Q: The target is a DUF4440 domain-containing protein from Bacillaceae, and the binder is an antibody Fv.

Target sequence: MTYDYQELNDLLANDFLEFGSSGNSYDKKAQLYAVSNRTTTNNSIQFTVTDFNIKLLASYVLLATYRTYRHNDSKLALRSSIWKLNEGKWQMIFHQGTPTT

Starting design: VH: QVQLQQSAAELARPGASVKMSCKASGYFADIEPIHWVKQRPGQGLEWIGYIVPLDGLAEYNQNFKDKTTLTADKSSSTAYMQLNSLTSEDSAVYYCARTGLYYSFTYWGQGTLVTVSA VL: DIVLTQSPASLAVSLGQRATISCRASESVEKDGRTYLNWFQQTPGQPPKLLIYGASNLQSGVPARFSGSGSGTDFSLNIHPMEEDDTAMYFCQQNVRLPYTFGGGTKLEIK

Predicted starting complex, target first:
């Protein structure tokens, strides 16, 4: 899924954290920087999402888990995200993608 | 495409209660907040509150906390609003709404008219 | 609560001319570099229709003659050129924090 800068700024909480497959962590600033540097070719990236599931962890906190298939290079990944409801707005506080072999 | 379907108009007497529904559709219908908005005839719009169907948790505008009860059925992604102790001030159209980009109210139900008369 | 004050309360505009509606917030409606000020159109018997989100973003399917501008606490909706179908009530709305609030509305008519 491709987001522009403004959409990502809305969806990510200020304390957002992502663990990348390379072993690095990324915060909201890093994600916004990456989006602002993307070329128009990123608009052709397509994902199929399967096995989508939601689990309530606490009031106003949910865990989303799912599988993605990236059509460009046929990469499969398992994904998890934690979301928090702030001022009527769901924002992602955590994301991790785990490539499958 | 219709995403929010509201129940039919209600006619009620003062002191009674009415309960109306808003059925949401779409892939995330059970986790997206369903918001409620009041509009008296010829007047502006007031935000009442929201409910998340999945967990049944609601937030209220303080002005409506004693007048309204929000509930939900997560399996059907349906929100309910009950108005208690009806007076003529409760005669209004009640809308449900859902958000889109920038969490803006992009999707609206058709409205449920409540008429309170003796 | 954030109070939104619209002006004028009523406005008559000739076909083809420009209509301008103002909305002033009692507090900033900006958070984290984002403006949470939206504009709605409402014709009698219909639900509100989103025109502009985030102060200046045109909602899909809304004609380009509608535009929004402003920042901080002062915002405007412009309609140019004015068309017959634009006769309606117009509301600004903030969703920066709960409780969400609406402006008092502006009635726009053909002169």
């Amino acid at each position: 899924m491709t987001y522009d800068y403004q959409e990502l700024n809305d969806l990510l909480a200020n304390d957002f954290l992502e663990f990348g497959s390379s072993g690095n962590s990324y915060d909201k600033k890093a994600q916004l920087y990456a989006v602002s540097n993307r070329t128009t070719t990123n608009n052709s990236i397509q994902f199929t999402v399967t096995d989508f599931n939601i689990k309530l962890l606490a009031s106003y906190v949910l865990l989303a888990t799912y599988r993605t298939y990236r059509h460009n290079d046929s990469k499969l990944a398992l994904r998890s995200s934690i979301w928090k409801l702030n001022e009527g707005k769901w924002q992602m506080i955590f994301h991790q993608g785990t490539p499958t072999t | 495409q219709v995403q929010l379907q509201q129940s039919a108009a209600e006619l009620a007497r003062p002191g009674a209660s009415v309960k109306m529904s808003c059925k949401a559709s779409g892939y995330f219908a059970d986790i997206e907040p369903i918001h409620w908005v009041k509009q008296r005839p010829g007047q502006g719009l007031e935000w009442i509150g929201y409910i998340v169907p999945l967990d049944g948790l609601a937030e209220y505008n303080q002005n409506f906390k004693d007048k309204t009860t929000l509930t939900a059925d997560k399996s059907s992604s349906t929100a309910y609003m009950q108005l208690n102790s009806l007076t003529s001030e409760d005669s209004a159209v009640y809308y449900c709404a859902r958000t889109g980009l920038y969490y803006s109210f992009t999707y609206w139900g058709q409205g449920t008219l409540v008429t309170v008369s003796a | 609560d954030i109070v939104l004050t619209q002006s004028p309360a009523s406005l008559a505009v000739s076909l083809g001319q420009r209509a301008t509606i103002s909305c002033r917030a009692s507090e900033s409606v900006e958070k984290d570099g984002r403006t949470y000020l939206n504009w709605f159109q409402q014709t009698p018997g219909q639900p509100p229709k989103l025109l502009i989100y985030g102060a200046s973003n045109l909602q899909s399917g809304v004609p380009a003659r509608f535009s929004g501008s402003g920042s901080g606490t002062d915002f405007s909706l412009n309609i140019h050129p004015m068309e017959e179908d634009d006769t309606a009530m117009y509301f600004c709305q903030q969703n920066v924090r709960l409780p969400y609030t609406f402006g008092g509305g502006t009635k726009l008519e053909i002169k």

How does this design sit on the target?

A: The structures and binding outcomes described here are all computed predictions, not measurements. Binder residues carry HC or LC for the heavy or light chain, and numbering runs sequentially along each chain.

The heavy chain covers a largely hydrophobic surface. HC F28 rests on target F52, HC I31 on target I54 and L62, and HC Y50 on target L85 and G88. CDR-H3 and CDR-L1 meet a polar target helix bearing Q6, E7, N9 and D10, while CDR-L3 hydrogen-bonds to target E87 and K89. This design is the first reference, the running best against which a trial is compared.

Q: What happens with HC L101K/LC R34N?

A: Predicted binding is stronger, and the pair enters the reference. In CDR-H3, HC L101 only leans against target E7, whereas lysine forms a salt bridge with it. In CDR-L1, LC R34 has a salt bridge to target D10 and a hydrogen bond to the target Q6 backbone; asparagine instead hydrogen-bonds to target N9 and D10. LC Y36 also settles against target D10. Both new side chains plausibly suit this polar, acidic helix, but neither can take the credit alone.

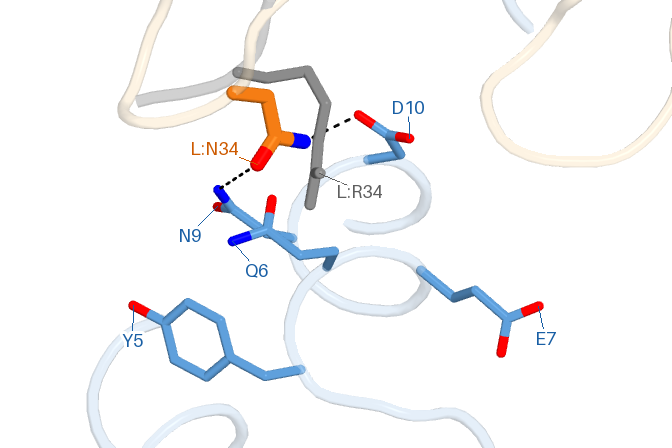
LC R34N beside target Q6, N9 and D10, with the old side chain gray, the new one orange and target residues blue. Here and below, any dashes link polar atoms that lie close in one sampled model; the text follows the consensus of the predictions, so the two can differ.

Q: How does HC T99Q fare?

A: Predicted binding is about the same, so the reference stays. This CDR-H3 threonine has no consistent target contact, while glutamine reaches the backbone of target G88. The new hydrogen bond may only repay the cost of ordering a longer polar side chain and removing its water.

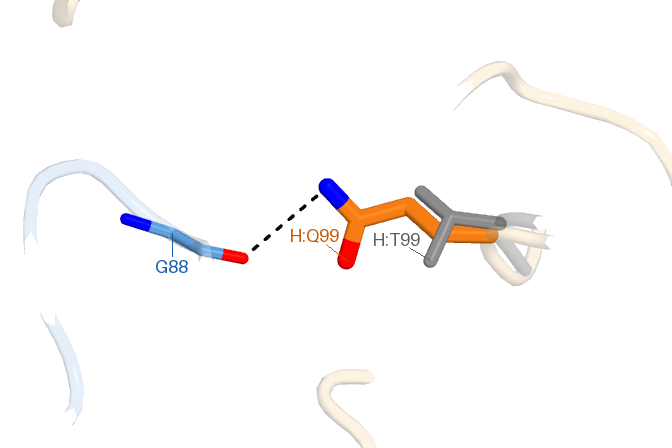
HC T99Q with target G88.

Q: And HC Y102G, in the same loop?

A: It outperforms the reference in silico and is carried forward. The tyrosine lies against target Q6 and E7, whereas glycine just grazes target D10, and LC Y36 loses its packing against that aspartate. These contacts do not explain the gain. Possibly a smaller, more flexible residue lets the loop sit more comfortably beside the helix.

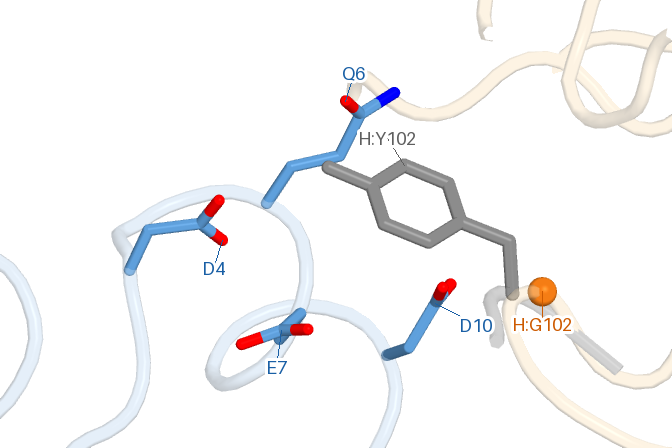
HC Y102G near target D4, Q6, E7 and D10.

Q: What comes of HC Y50L/LC G33S?

A: The modelled interface holds level, and neither mutation is kept. In CDR-H2, HC Y50 covers target L85 and G88, while leucine only skims G88. In CDR-L1, LC position 33 has marginal contact with target N9 as either glycine or serine. The tyrosine's packing seems dispensable, though a paired trial can hide opposing effects.

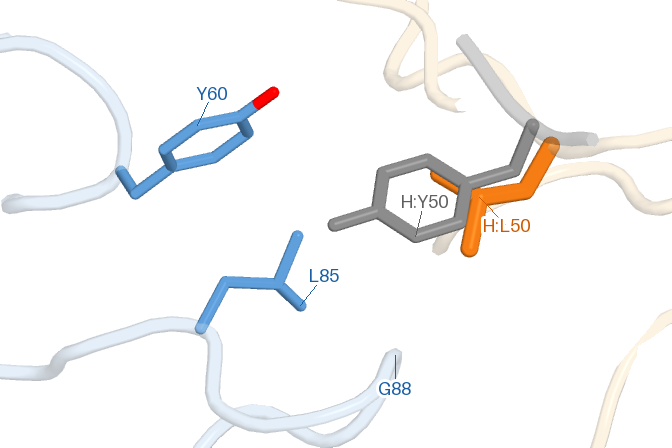
HC Y50L with target Y60, L85 and G88.

Q: What does HC F28M do?

A: Expected affinity hardly moves, and phenylalanine stays. Both side chains lie against target F52 from CDR-H1, suggesting that a flexible hydrophobic chain can stand in for the aromatic ring.

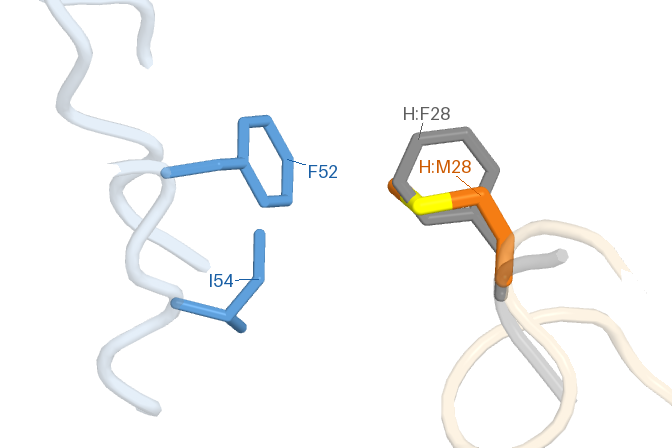
HC F28M beside target F52 and I54.

Q: How about HC G102Y/LC N34R, which restores the starting residues there?

A: The modelled interface deteriorates, so the reference keeps HC G102 and LC N34. Where glycine hardly reaches the helix, tyrosine contacts and hydrogen-bonds to target Q6 and D10. In the reference, LC N34 hydrogen-bonds to target N9, D10 and the Q6 backbone. Arginine instead bonds to the target N9 backbone and forms a salt bridge with D10, but brings its positive charge near target K28.

Hydrogen bonds from the LC D32 backbone to target N9 and from LC Y36 to target D10 also disappear. Repulsion and a disturbed polar network may contribute, as may the tyrosine, whose removal on its own is favorable.

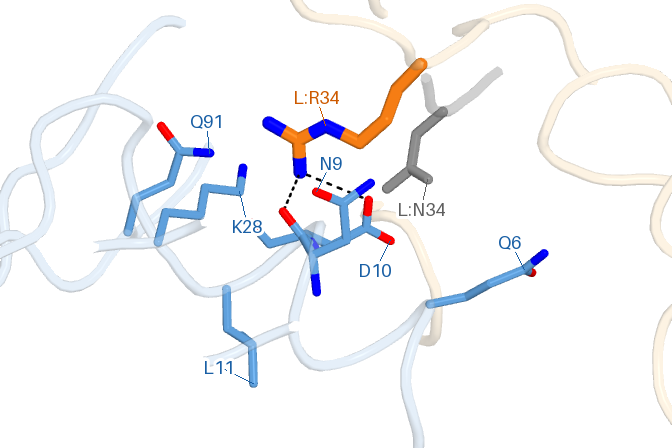
LC N34R among target Q6, N9, D10 and K28.

Q: What is the result of HC Y103I/LC Y100F?

A: Predicted binding is far weaker, and the pair is dropped. HC Y103, in CDR-H3, hydrogen-bonds to the backbones of target D10 and W90, linking the helix to a strand. Isoleucine retains the packing against target D10 and K89 but loses those bonds. LC Y100, in CDR-L3, bonds to the target E87 backbone, while phenylalanine, lacking the hydroxyl, merely brushes that residue.

Target K89 also loses its contact with LC Y36 and its bond to the LC V96 backbone. The tyrosine hydroxyls probably help anchor the loops, although this trial cannot divide the loss between them.

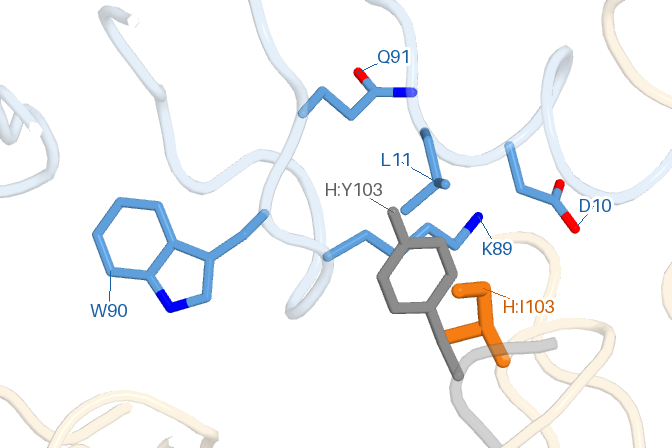
HC Y103I with target D10, K89 and W90.

Q: Where does HC P33M lead?

A: It is expected to reduce affinity, so proline remains. This CDR-H1 proline sits against target L85, and methionine touches both L85 and G88. The added contact does not account for the decline. Proline's restraint on the backbone may matter, or methionine may be too bulky here.

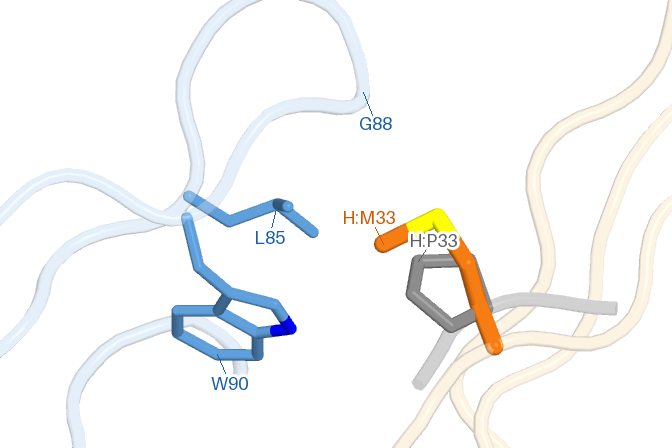
HC P33M near target L85, G88 and W90.

Q: What about HC Y50I?

A: It performs on a par with the reference in silico and is not adopted. Isoleucine keeps the contact with target G88 and gives up L85, while HC P33 and HC V52 come against target W90. Together with the leucine trial, this suggests that the site tolerates smaller hydrophobic residues.

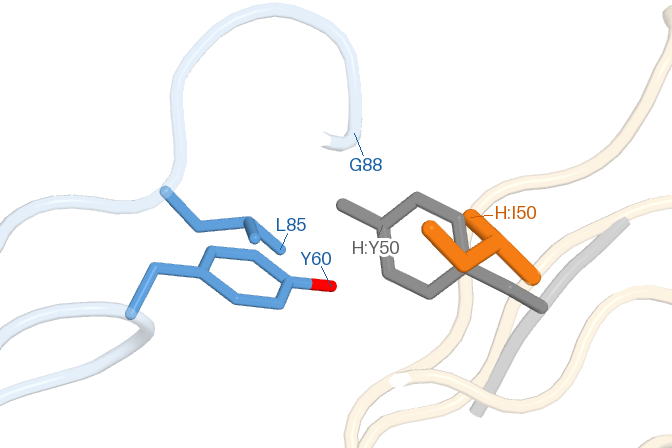
HC Y50I beside target Y60, L85 and G88.

Q: How does LC L98I compare?

A: Predicted binding is essentially unchanged, and leucine stays. Either residue rests against target E87 and hydrogen-bonds to it through the CDR-L3 backbone. A main-chain bond needs no particular side chain, which may explain the tolerance.

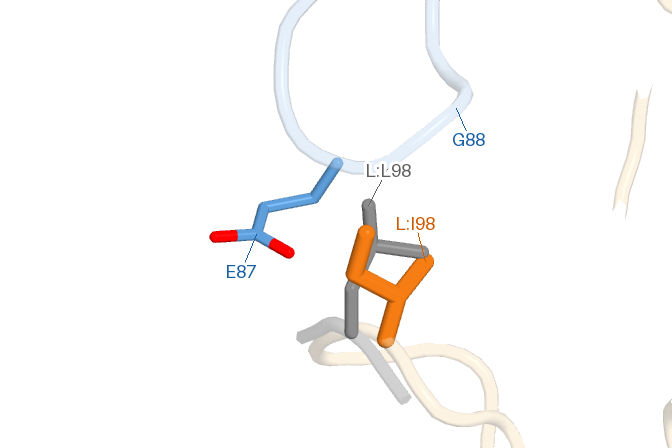
LC L98I with target E87 and G88.

Q: And HC F28L?

A: The modelled interface is comparable, leaving the reference as it is. Leucine takes over the ring's contact with target F52, as methionine does, so hydrophobic character appears sufficient.

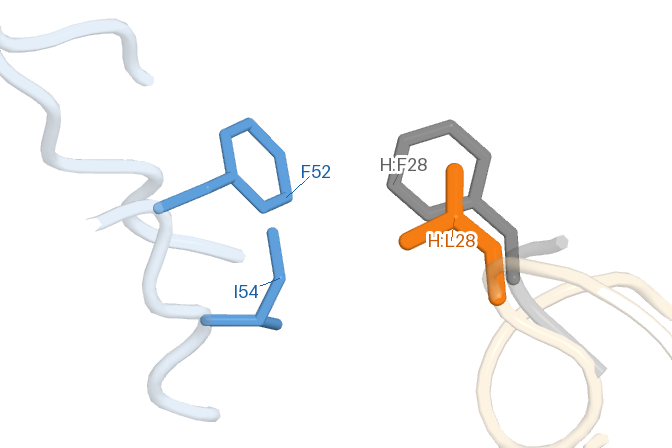
HC F28L near target F52 and I54.

Q: What follows from HC E59M?

A: Little change in affinity is expected, and glutamate is retained. Its hydrogen bond from CDR-H2 to target Y60 gives way to a glancing contact from methionine. That bond apparently adds little, perhaps because water serves as an equally good partner.

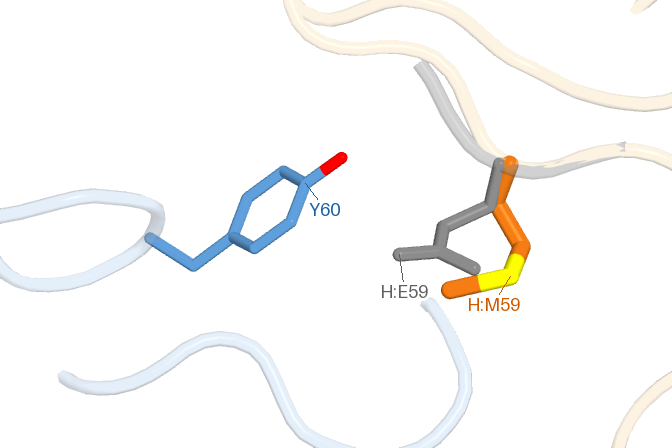
HC E59M with target Y60.

Q: How does HC D55S turn out?

A: The modelled interface improves, and serine joins the reference. The CDR-H2 aspartate lies against target L56. Serine preserves that contact, adds one with target S59 and hydrogen-bonds to its backbone, while HC E59 loses its bond to target Y60. A small neutral residue is probably easier to accommodate beside a leucine than a charged carboxylate is.

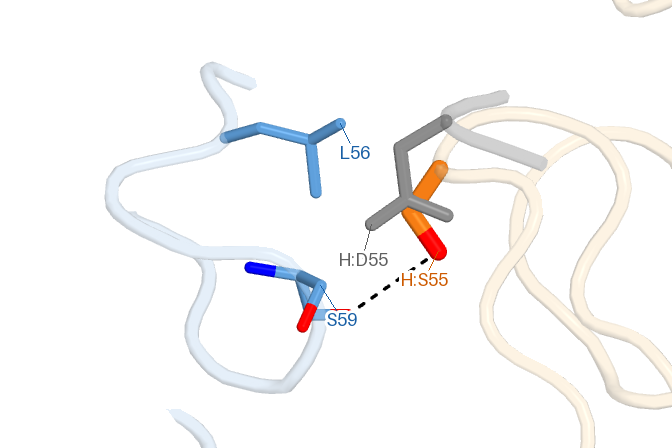
HC D55S beside target L56 and S59.

Q: What happens with LC D32E/LC Y100R?

A: Predicted binding stays roughly level, so neither is carried forward. Glutamate at LC 32 preserves the aspartate's hydrogen bonds to target N9 and N14 and adds a salt bridge to target K28. Arginine at LC 100 still bonds to the target E87 backbone, but sits near the like charge of target K89, which loses its contacts with LC Y36 and LC V96.

Meanwhile, HC P33 meets target G88, and HC Y50 bonds to that glycine's backbone. Gains and losses may cancel, but the mutations are not tested separately.

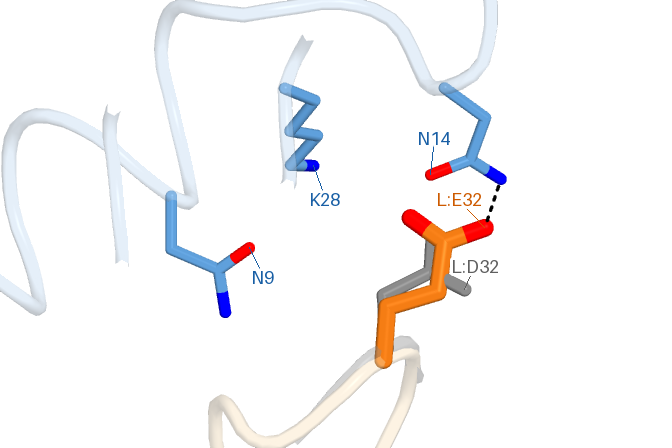
LC D32E with target N9, N14 and K28.

Q: What does HC F28L do now that the reference carries HC S55?

A: Again it roughly ties in silico, and phenylalanine is kept. Both residues contact target F52, so the tolerance seems to persist after the change in CDR-H2.

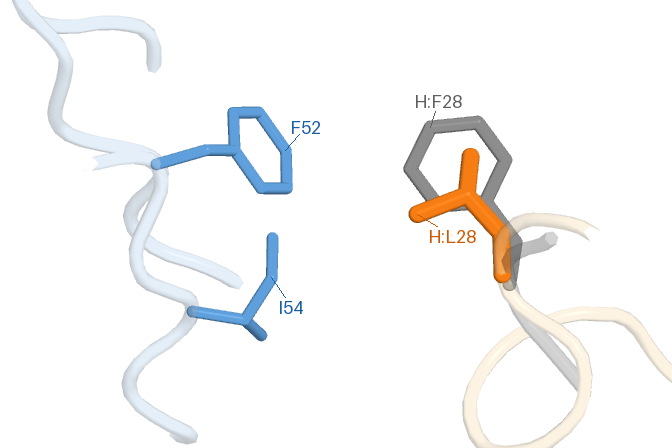
HC F28L alongside target F52 and I54.

Q: Which design is best overall?

A: It carries HC D55S/HC L101K/HC Y102G/LC R34N. Its predicted binding is far stronger than the starting design's, and its interface is modelled with confidence.

Final design: VH: QVQLQQSAAELARPGASVKMSCKASGYFADIEPIHWVKQRPGQGLEWIGYIVPLSGLAEYNQNFKDKTTLTADKSSSTAYMQLNSLTSEDSAVYYCARTGKGYSFTYWGQGTLVTVSA VL: DIVLTQSPASLAVSLGQRATISCRASESVEKDGNTYLNWFQQTPGQPPKLLIYGASNLQSGVPARFSGSGSGTDFSLNIHPMEEDDTAMYFCQQNVRLPYTFGGGTKLEIK

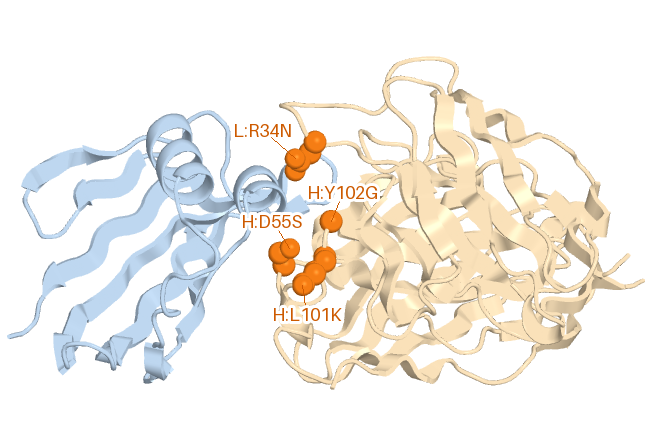
The whole final complex, with the target pale blue, the binder pale orange and side chains that differ from the start as orange spheres.

Q: What does this target want from a binder?

A: Along the target helix, the predictions favor lysine at HC 101 facing target E7, together with a short, neutral amide at LC 34 for target Q6, N9 and D10. They also prefer glycine to tyrosine at HC 102. Beside target L56 and S59, they favor a small, uncharged hydrogen-bonding residue at HC 55.

They support keeping the hydrogen bonds from HC Y103 and LC Y100 to the target backbone, along with proline at HC 33. HC I31 and the CDR-L3 backbone supply further contacts, to the target's hydrophobic strands and to its E87 and K89 respectively. HC 28, HC 50 and LC 98 accept the other hydrophobic residues tried, without predicted gain.

The predictions argue against replacing both anchoring tyrosines with nonpolar residues, placing methionine at HC 33, or combining tyrosine at HC 102 with arginine at LC 34, near target K28. They favor side chains that fit their surroundings, since an added contact alone does not reliably raise expected affinity.